# Minibinder design against O-acetyl-ADP-ribose deacetylase

This site on O-acetyl-ADP-ribose deacetylase mixes strands that offer backbone hydrogen bonds, greasy side chains and scattered charges. A binder has to satisfy the polar groups it buries while fitting the nonpolar surface between them. All structures and binding changes here are computed, not measured in the lab.

Target sequence: MDGAIHRAGGPQILQECKEIRARQGGCPTGAAVITGGGRLKASYVIHTVGPVWSGGDNREDELLRSAYWNSLALARERGIRTVSFPSISTGVYHFPVERAARIAVQTVLDFTREHEFEEIRFVLFDGRTHRSFEEAMEELAPV

Starting 73-residue binder: MTEEERKEYEELFAEIMEELAKDKNHVFVLPENEDFEDYGQIQFAKAKRNGYKMIRLKGLGKNKKPKVFSEKR

Co-folded model of the target and the binder:
């Protein structure tokens, strides 16, 4: 199955994902893997699986945190200093946006207390999501 | 979602990836399903032409005080 990013990045990203899937049986929810960038100018792409929201009683908070944490850990292992995230699981996976924003921000702050990065970015596609992340930053980031 | 809306979303996403790829020490995190077959986590139900907004954290590391920058595109 071919998605938009795999079309833009060319067949190599998809081929690497297929090889990883064959080797380990997919990617469990909360896990992350890394591939090369293919035709994209970025050296790498990190792929992660966030949880599907089902009411909050199926460890969705822990799994969302794990998706962010493991992505940061992979970036650190490769010496990557700038990481860009979308809002994981808040689209078709229906994670409540305000809750997800707090988890994302808290996880980045927790991880980066012990591991240096030049910059972490959240790339957000609507005003509600952007406001939710701003509010999480105001709540959780030290002044 | 129409085919035109999907193509528009794909073009916006490709523009974001090109901008983010200007620094080879930079990675973008792509949400996927367990089989790496689609972009379900970053797909909006309706493609929007409003662009994207970015929140940037700098000053990250041990004994550092993070700085938050919020910007629009």
């Amino acid at each position: 199955m071919d998605g938009a990013i795999h079309r833009a990045g060319g067949p190599q990203i998809l081929q690497e994902c297929k090889e990883i899937r064959a080797r380990q049986g997919g990617c469990p929810t909360g896990a992350a893997v890394i591939t090369g960038g293919g035709r994209l100018k970025a050296s790498y792409v990190i792929h992660t699986v966030g949880p599907v929201w089902s009411g909050g009683d199926n460890r969705e908070d822990e799994l969302l945190r794990s998706a962010y944490w493991n992505s940061l850990a992979l970036a650190r292992e490769r010496g990557i200093r700038t990481v860009s995230f979308p809002s994981i699981s808040t689209g078709v996976y229906h994670f409540p946006v305000e809750r997800a924003a707090r988890i994302a921000v808290q996880t980045v702050l927790d991880f980066t207390r012990e591991h240096e990065f030049e910059e972490i970015r959240f790339v957000l596609f609507d005003g509600r999501t952007h406001r939710s992340f701003e509010e999480a930053m105001e709540e959780l980031a030290p002044v | 979602m129409t085919e035109e809306e999907r193509k528009e979303y794909e073009e916006l996403f490709a523009e974001i990836m090109e901008e983010l790829a200007k620094d080879k020490n930079h990675v973008f995190v792509l949400p996927e399903n367990e089989d790496f077959e689609d972009y379900g986590q970053i797909q909006f139900a309706k493609a929007k032409r409003n662009g994207y907004k970015m929140i940037r954290l700098k000053g990250l590391g041990k004994n550092k005080k993070p700085k938050v920058f919020s910007e629009k595109r």

Substitutions are always in the binder. Each mutant is built on and compared with the incumbent, the best design so far, and is discarded unless stated otherwise.

## V29I + P66A

Binder V29, in strand 1, sits against target I46, T48, S71 and F85, while loop residue P66 touches target P142. Predicted binding is reduced. I29 keeps those neighbors and adds target V83, but A66 has no stable partner. Crowding by isoleucine or the lost proline contact could be responsible.

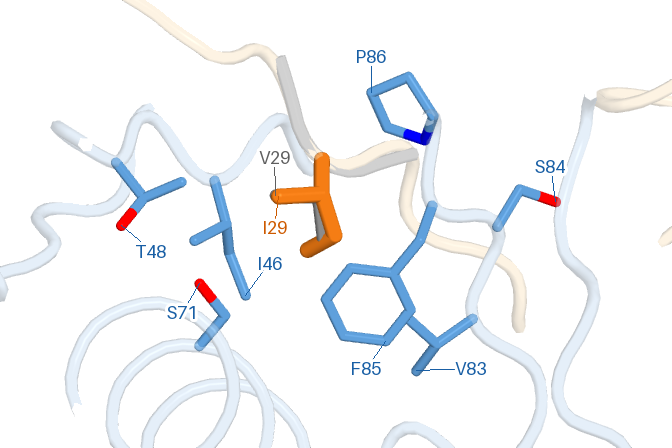
V29I near target I46, T48, S71 and F85, with the old side chain gray, the new one orange and target residues blue. In every panel, a dashed line is a polar contact in that particular model; the text goes by what most predictions agree on, which may be fewer bonds.

## L20E + R56E + K62D

Binder L20 in helix 1 and K62 in a loop only graze the target. R56, in strand 2, forms a salt bridge with target E119 but lies near target R121. Predicted binding is essentially unchanged. E20 and E56 both pair with R121, while E56 now faces the like charge of E119, so attraction and repulsion may simply trade places.

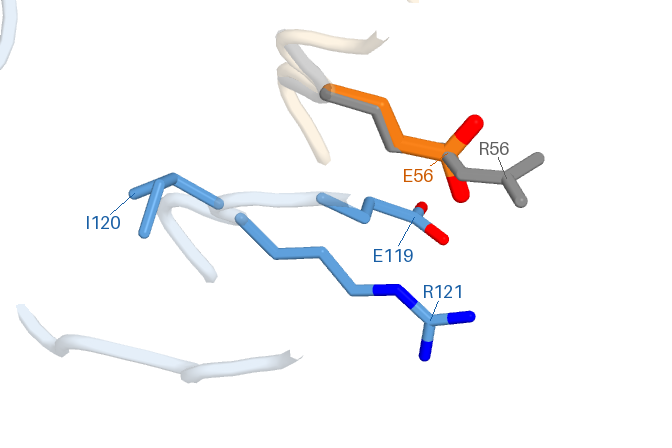
R56E beside target E119, I120 and R121.

## E37I + G40V + Y52R

Binder loop residue E37 pairs with target R21, G40 in helix 2 has no steady contact, and Y52 in strand 2 rests on target V123 and F125. Predicted affinity decreases. The salt bridge disappears, V40 finds no partner, and R52 only skims target V123 and L124. A charged side chain probably covers this greasy patch less well than a ring.

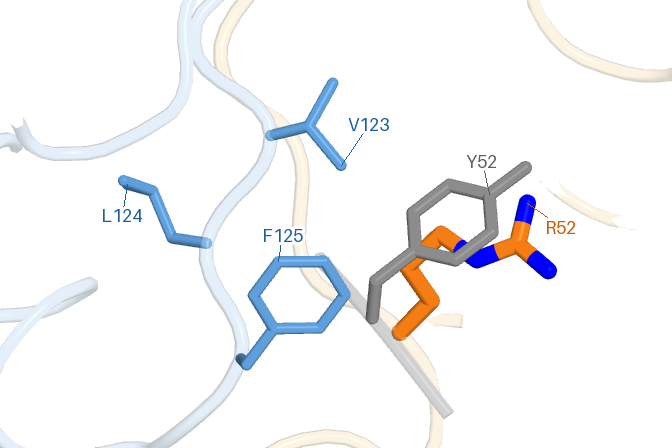
Y52R with target V123, L124 and F125.

## N25E + E32G + L60Q

All are in binder loops. N25 makes backbone hydrogen bonds to target R81 and T82, E32 bonds to target H47 and T48, and L60 nestles among target T112, F117, E119 and I120. The combination is predicted to be damaging. No reliable bound arrangement emerges, so new contacts cannot be read. Added flexibility from glycine and a polar group replacing leucine are both plausible costs.

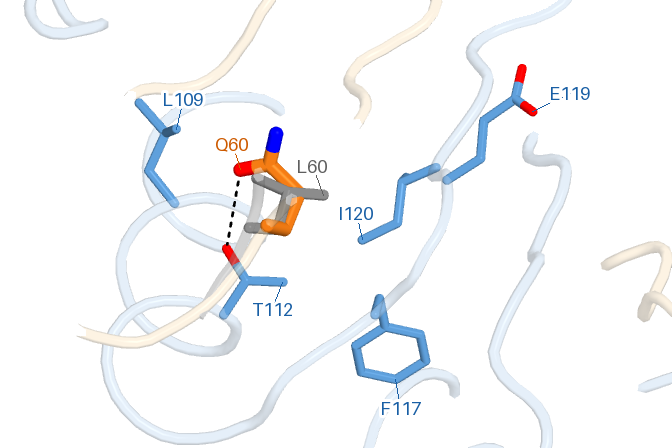
L60Q with target L109, T112, F117, E119 and I120.

## E10P + K53L + L57V

Binder E10, in helix 1, pairs with target R7. In strand 2, K53 touches target H130 and L57 touches target F122 and M137. The set is predicted to be tolerated. The salt bridge goes and V57 no longer reaches F122, but positions 53 and 57 keep their backbone bonds to target L124 and I120, which may be what holds the strand.

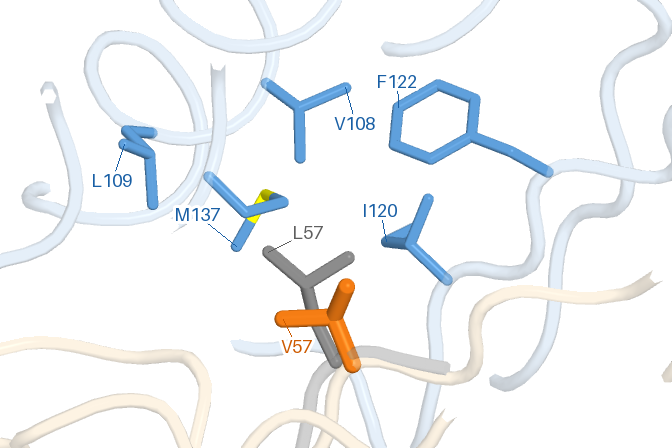
L57V near target I120, F122 and M137.

## F28I + E34L + I55L

Binder F28, in strand 1, lies on target S84 and P86, and loop residue E34 contacts target C27 and T29. I55, in strand 2, fits among target L124, H130, F133, E134 and M137. This mutant comes out behind in the prediction. I28 shifts toward target A42, L34 loses the polar links, and L55 misses M137. Side-chain shape may matter as well as greasiness.

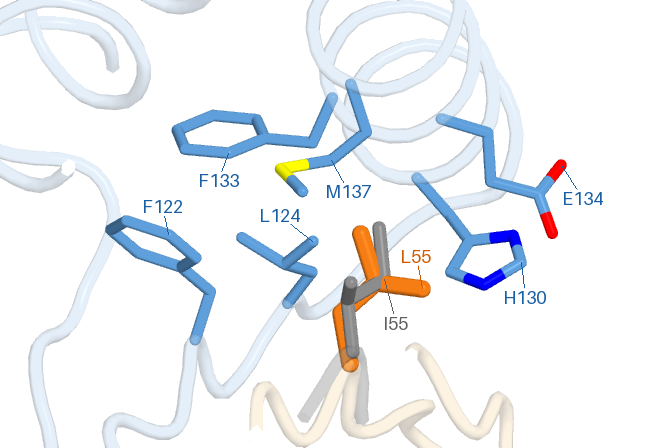
I55L among target F122, L124, H130, F133, E134 and M137.

## E32Y + N33M + K53S

In the loop after strand 1, binder E32 hydrogen-bonds to target H47 and N33 brushes target V49 and Y93. K53 leans on target H130. Predicted binding is improved, and this becomes the incumbent. Y32 spreads across target C17, G26, C27, V33, H47 and V49 and bonds to the C17 backbone. M33 reaches C17 and target R21, while S53 hydrogen-bonds to H130. Fuller packing and the new bonds could each contribute.

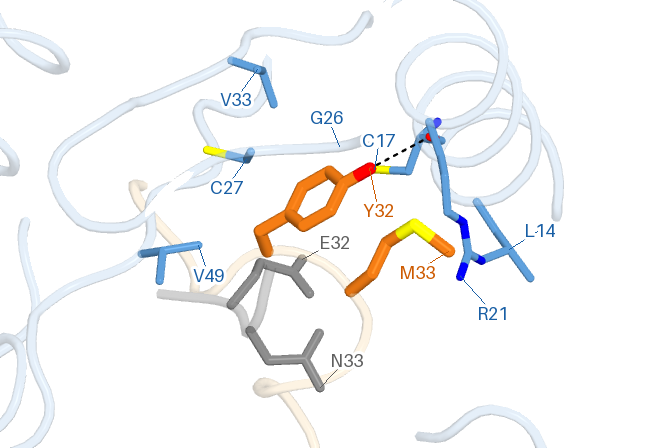
E32Y and N33M near target C17, R21, C27, V33 and V49.

## R6K + K46L

Binder R6, in helix 1, scarcely reaches target M1. K46, in helix 2, touches target F125 and pairs with target D126. The changes are predicted to be harmless. K6 stays peripheral, and L46 gives up the salt bridge while only grazing F125, suggesting that this charge pair contributes little.

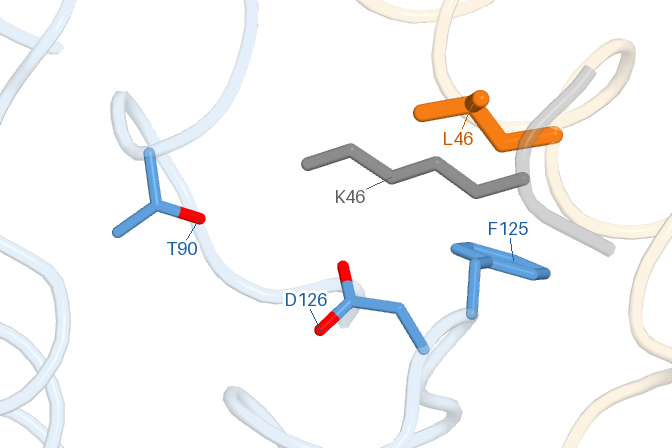
K46L with target T90, F125 and D126.

## R6K + Q41M + S70T

Binder R6 is marginal, Q41 in helix 2 has no stable contact, and S70 in strand 3 hydrogen-bonds to target H130 and E134. Predicted affinity increases greatly, making this the incumbent. M41 meets target A4, T70 rests against H130 without serine's hydrogen bonds, and binder F44 gains target P86. K6 has no steady partner and brought no gain alongside K46L, so added nonpolar packing at 41 or 70 is the likelier explanation.

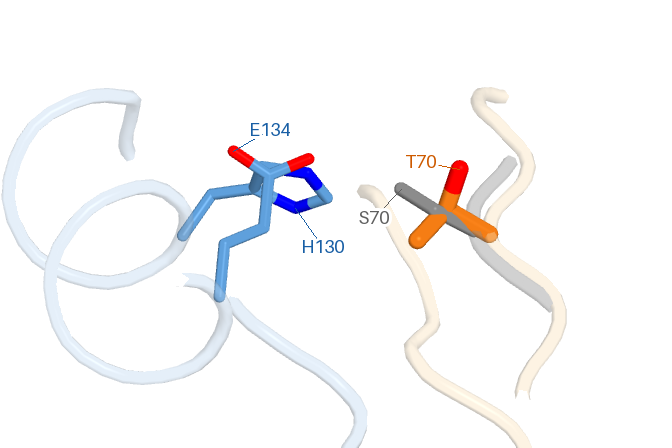
S70T beside target H130 and E134.

## V29L + G51M

Binder V29 contacts target I46, T48, S71 and F85, and loop residue G51 is just within reach of target F125. Predicted binding is sharply reduced. L29 leaves S71 for target P86 and I88, and M51 gains little. Leucine may fit this space poorly, or the loop may need glycine's backbone freedom.

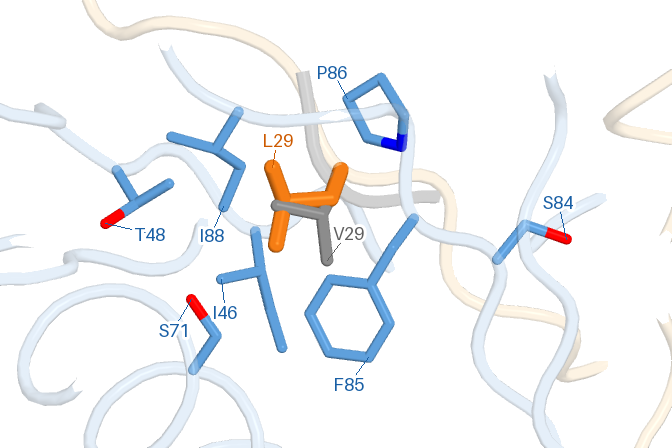
V29L with target I46, T48, S71, F85, P86 and I88.

## S53K + T70S

These restore starting residues where binder S53 hydrogen-bonds to target H130 and T70 lies against it. The pair is predicted to be very harmful. K53 loses the side-chain bond, and S70 regains its bonds to H130 and target E134 but loses the packing. At least one of S53 and T70 therefore seems important, probably through its fit around H130.

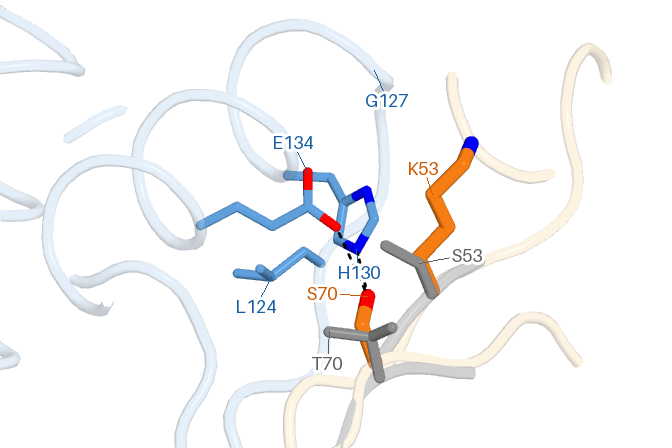
S53K and T70S with target L124, G127, H130 and E134.

## E37N + I55K + K65R

Binder E37 has no steady partner in this incumbent, I55 occupies its patch around target L124 and F133, and loop residue K65 touches target V143. The mutant falls behind in the prediction. N37 remains unengaged, R65 largely leaves V143, and K55 loses target H130 and F133. Lysine likely fills this mostly nonpolar patch less well than isoleucine.

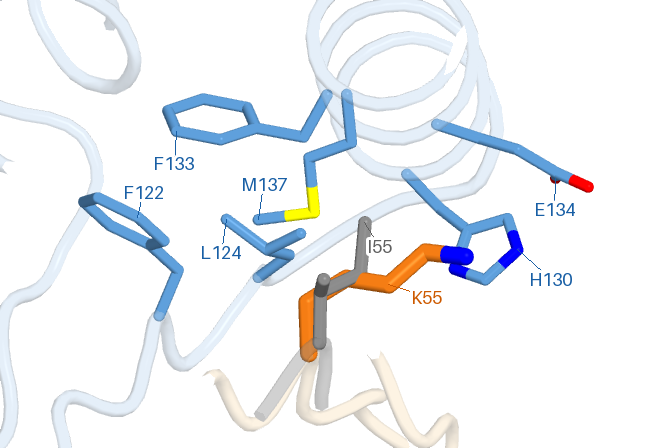
I55K among target F122, L124, H130, F133, E134 and M137.

## V27T + K64D

Binder V27, in strand 1, contacts target Y44, I46 and I80, while loop residue K64 forms a salt bridge with target E116. The changes are predicted to be advantageous and give a new incumbent. T27 keeps the backbone bonds to target T82 and S84 and adds a hydrogen bond to the Y44 backbone, while D64 has no stable contact. Threonine's valine-like shape plus a satisfied hydroxyl may explain the gain, though it is not tested alone.

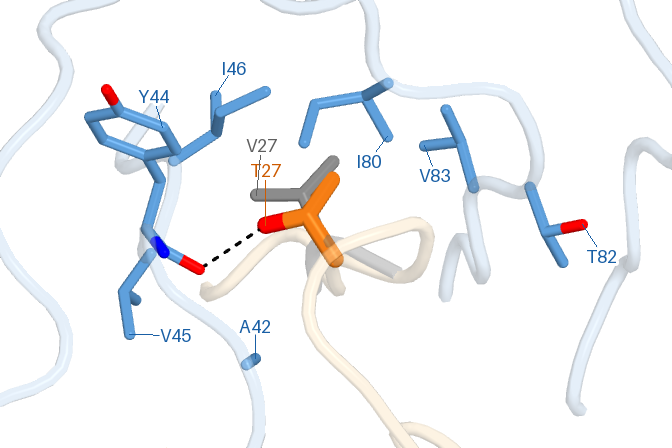
V27T near target Y44, I46, I80, T82 and V83.

## L20V + V29N + E34Q

Binder L20 touches target V123, V29 lies against target I46, T48 and F85, and E34 skims target R21. Predicted affinity decreases steeply. V20 keeps its contacts, Q34 bonds to target Y93, and N29 bonds to target S71 but loses I46. The new hydrogen bonds may not repay the cost of burying an amide among greasy residues.

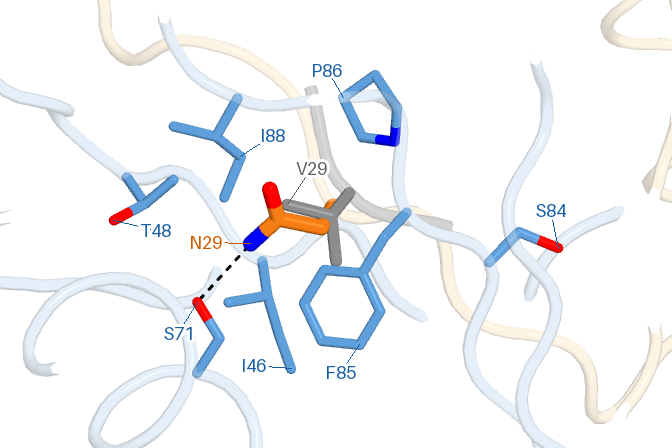
V29N with target I46, T48, S71 and F85.

## E18F + F28M + L60S

Binder E18, in helix 1, pairs with target K41. F28 now covers target L40 and V45, and L60 contacts target T112, F117, E119 and I120. This mutant comes out far behind in the prediction. F18 loses the salt bridge, M28 retains only its backbone bond to target I46, and S60 keeps just T112 and a bond to the F117 backbone. The lost nonpolar packing and charge pair probably add up.

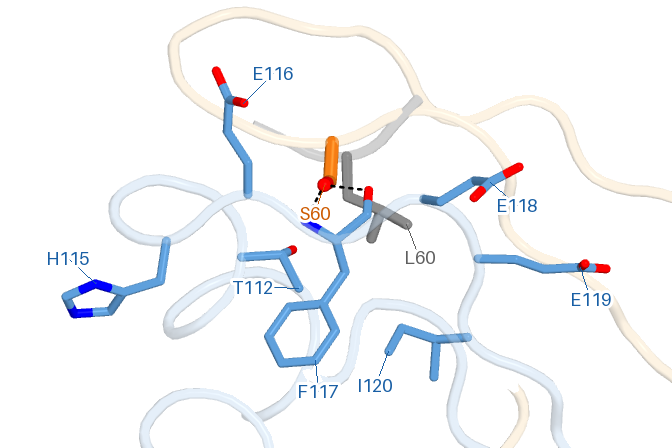
L60S near target T112, F117, E119 and I120.

## G51D + R56F

Binder G51 lies at the edge of target F125, and R56 pairs with target E119. The substitutions are predicted to be severely damaging. The binder shifts on the target, D51 gains no partner, and F56 lies across E119 and target R121 with no salt bridge. Unlike arginine or glutamate, phenylalanine can pair with neither charge, although losing glycine may also strain the loop.

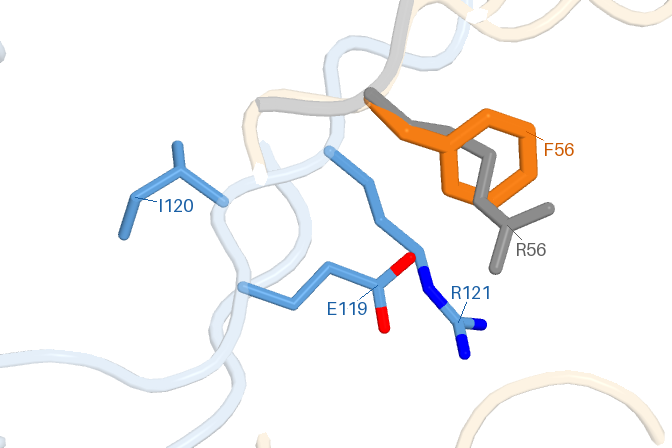
R56F beside target E119, I120 and R121.

## The final design

The best design carries R6K + V27T + E32Y + N33M + Q41M + K53S + K64D + S70T. Its predicted binding is much improved over the start, and its interface is modelled with confidence.

Final sequence: MTEEEKKEYEELFAEIMEELAKDKNHTFVLPYMEDFEDYGMIQFAKAKRNGYSMIRLKGLGKNDKPKVFTEKR

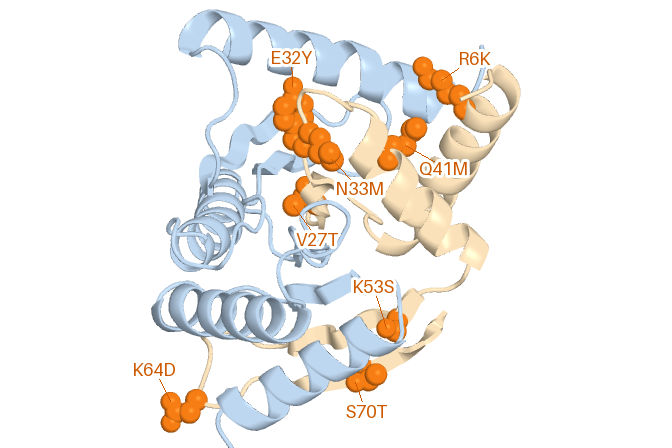
The final complex, with the target pale blue, the binder pale orange and changed side chains as orange spheres.

## What this target wants

The predictions favor strand pairing: binder residues 27–30 along target I46, T48, T82 and S84, and residues 53–57 along target I120, F122 and L124. Since substitutions are only tested in groups, individual preferences are inferences.

The favored nonpolar side chains are closely fitted ones: F28, V29, I55 and L60, with aromatic Y52 over target V123. Threonine suits position 27, where it can bond to the target backbone. Compact S53 and T70 around target H130 have the firmest support among the gains. Y32 and M33 also accompany a gain, though in the final model Y32 covers less surface and M33 moves to target V92 and Y93. Position 56 appears to accept either charge.

The predictions argue against larger or polar residues at 29, polar ones at 55 or 60, an aromatic at 56, and replacing G51. Salt bridges from binder positions 10, 46 and 64 appear expendable.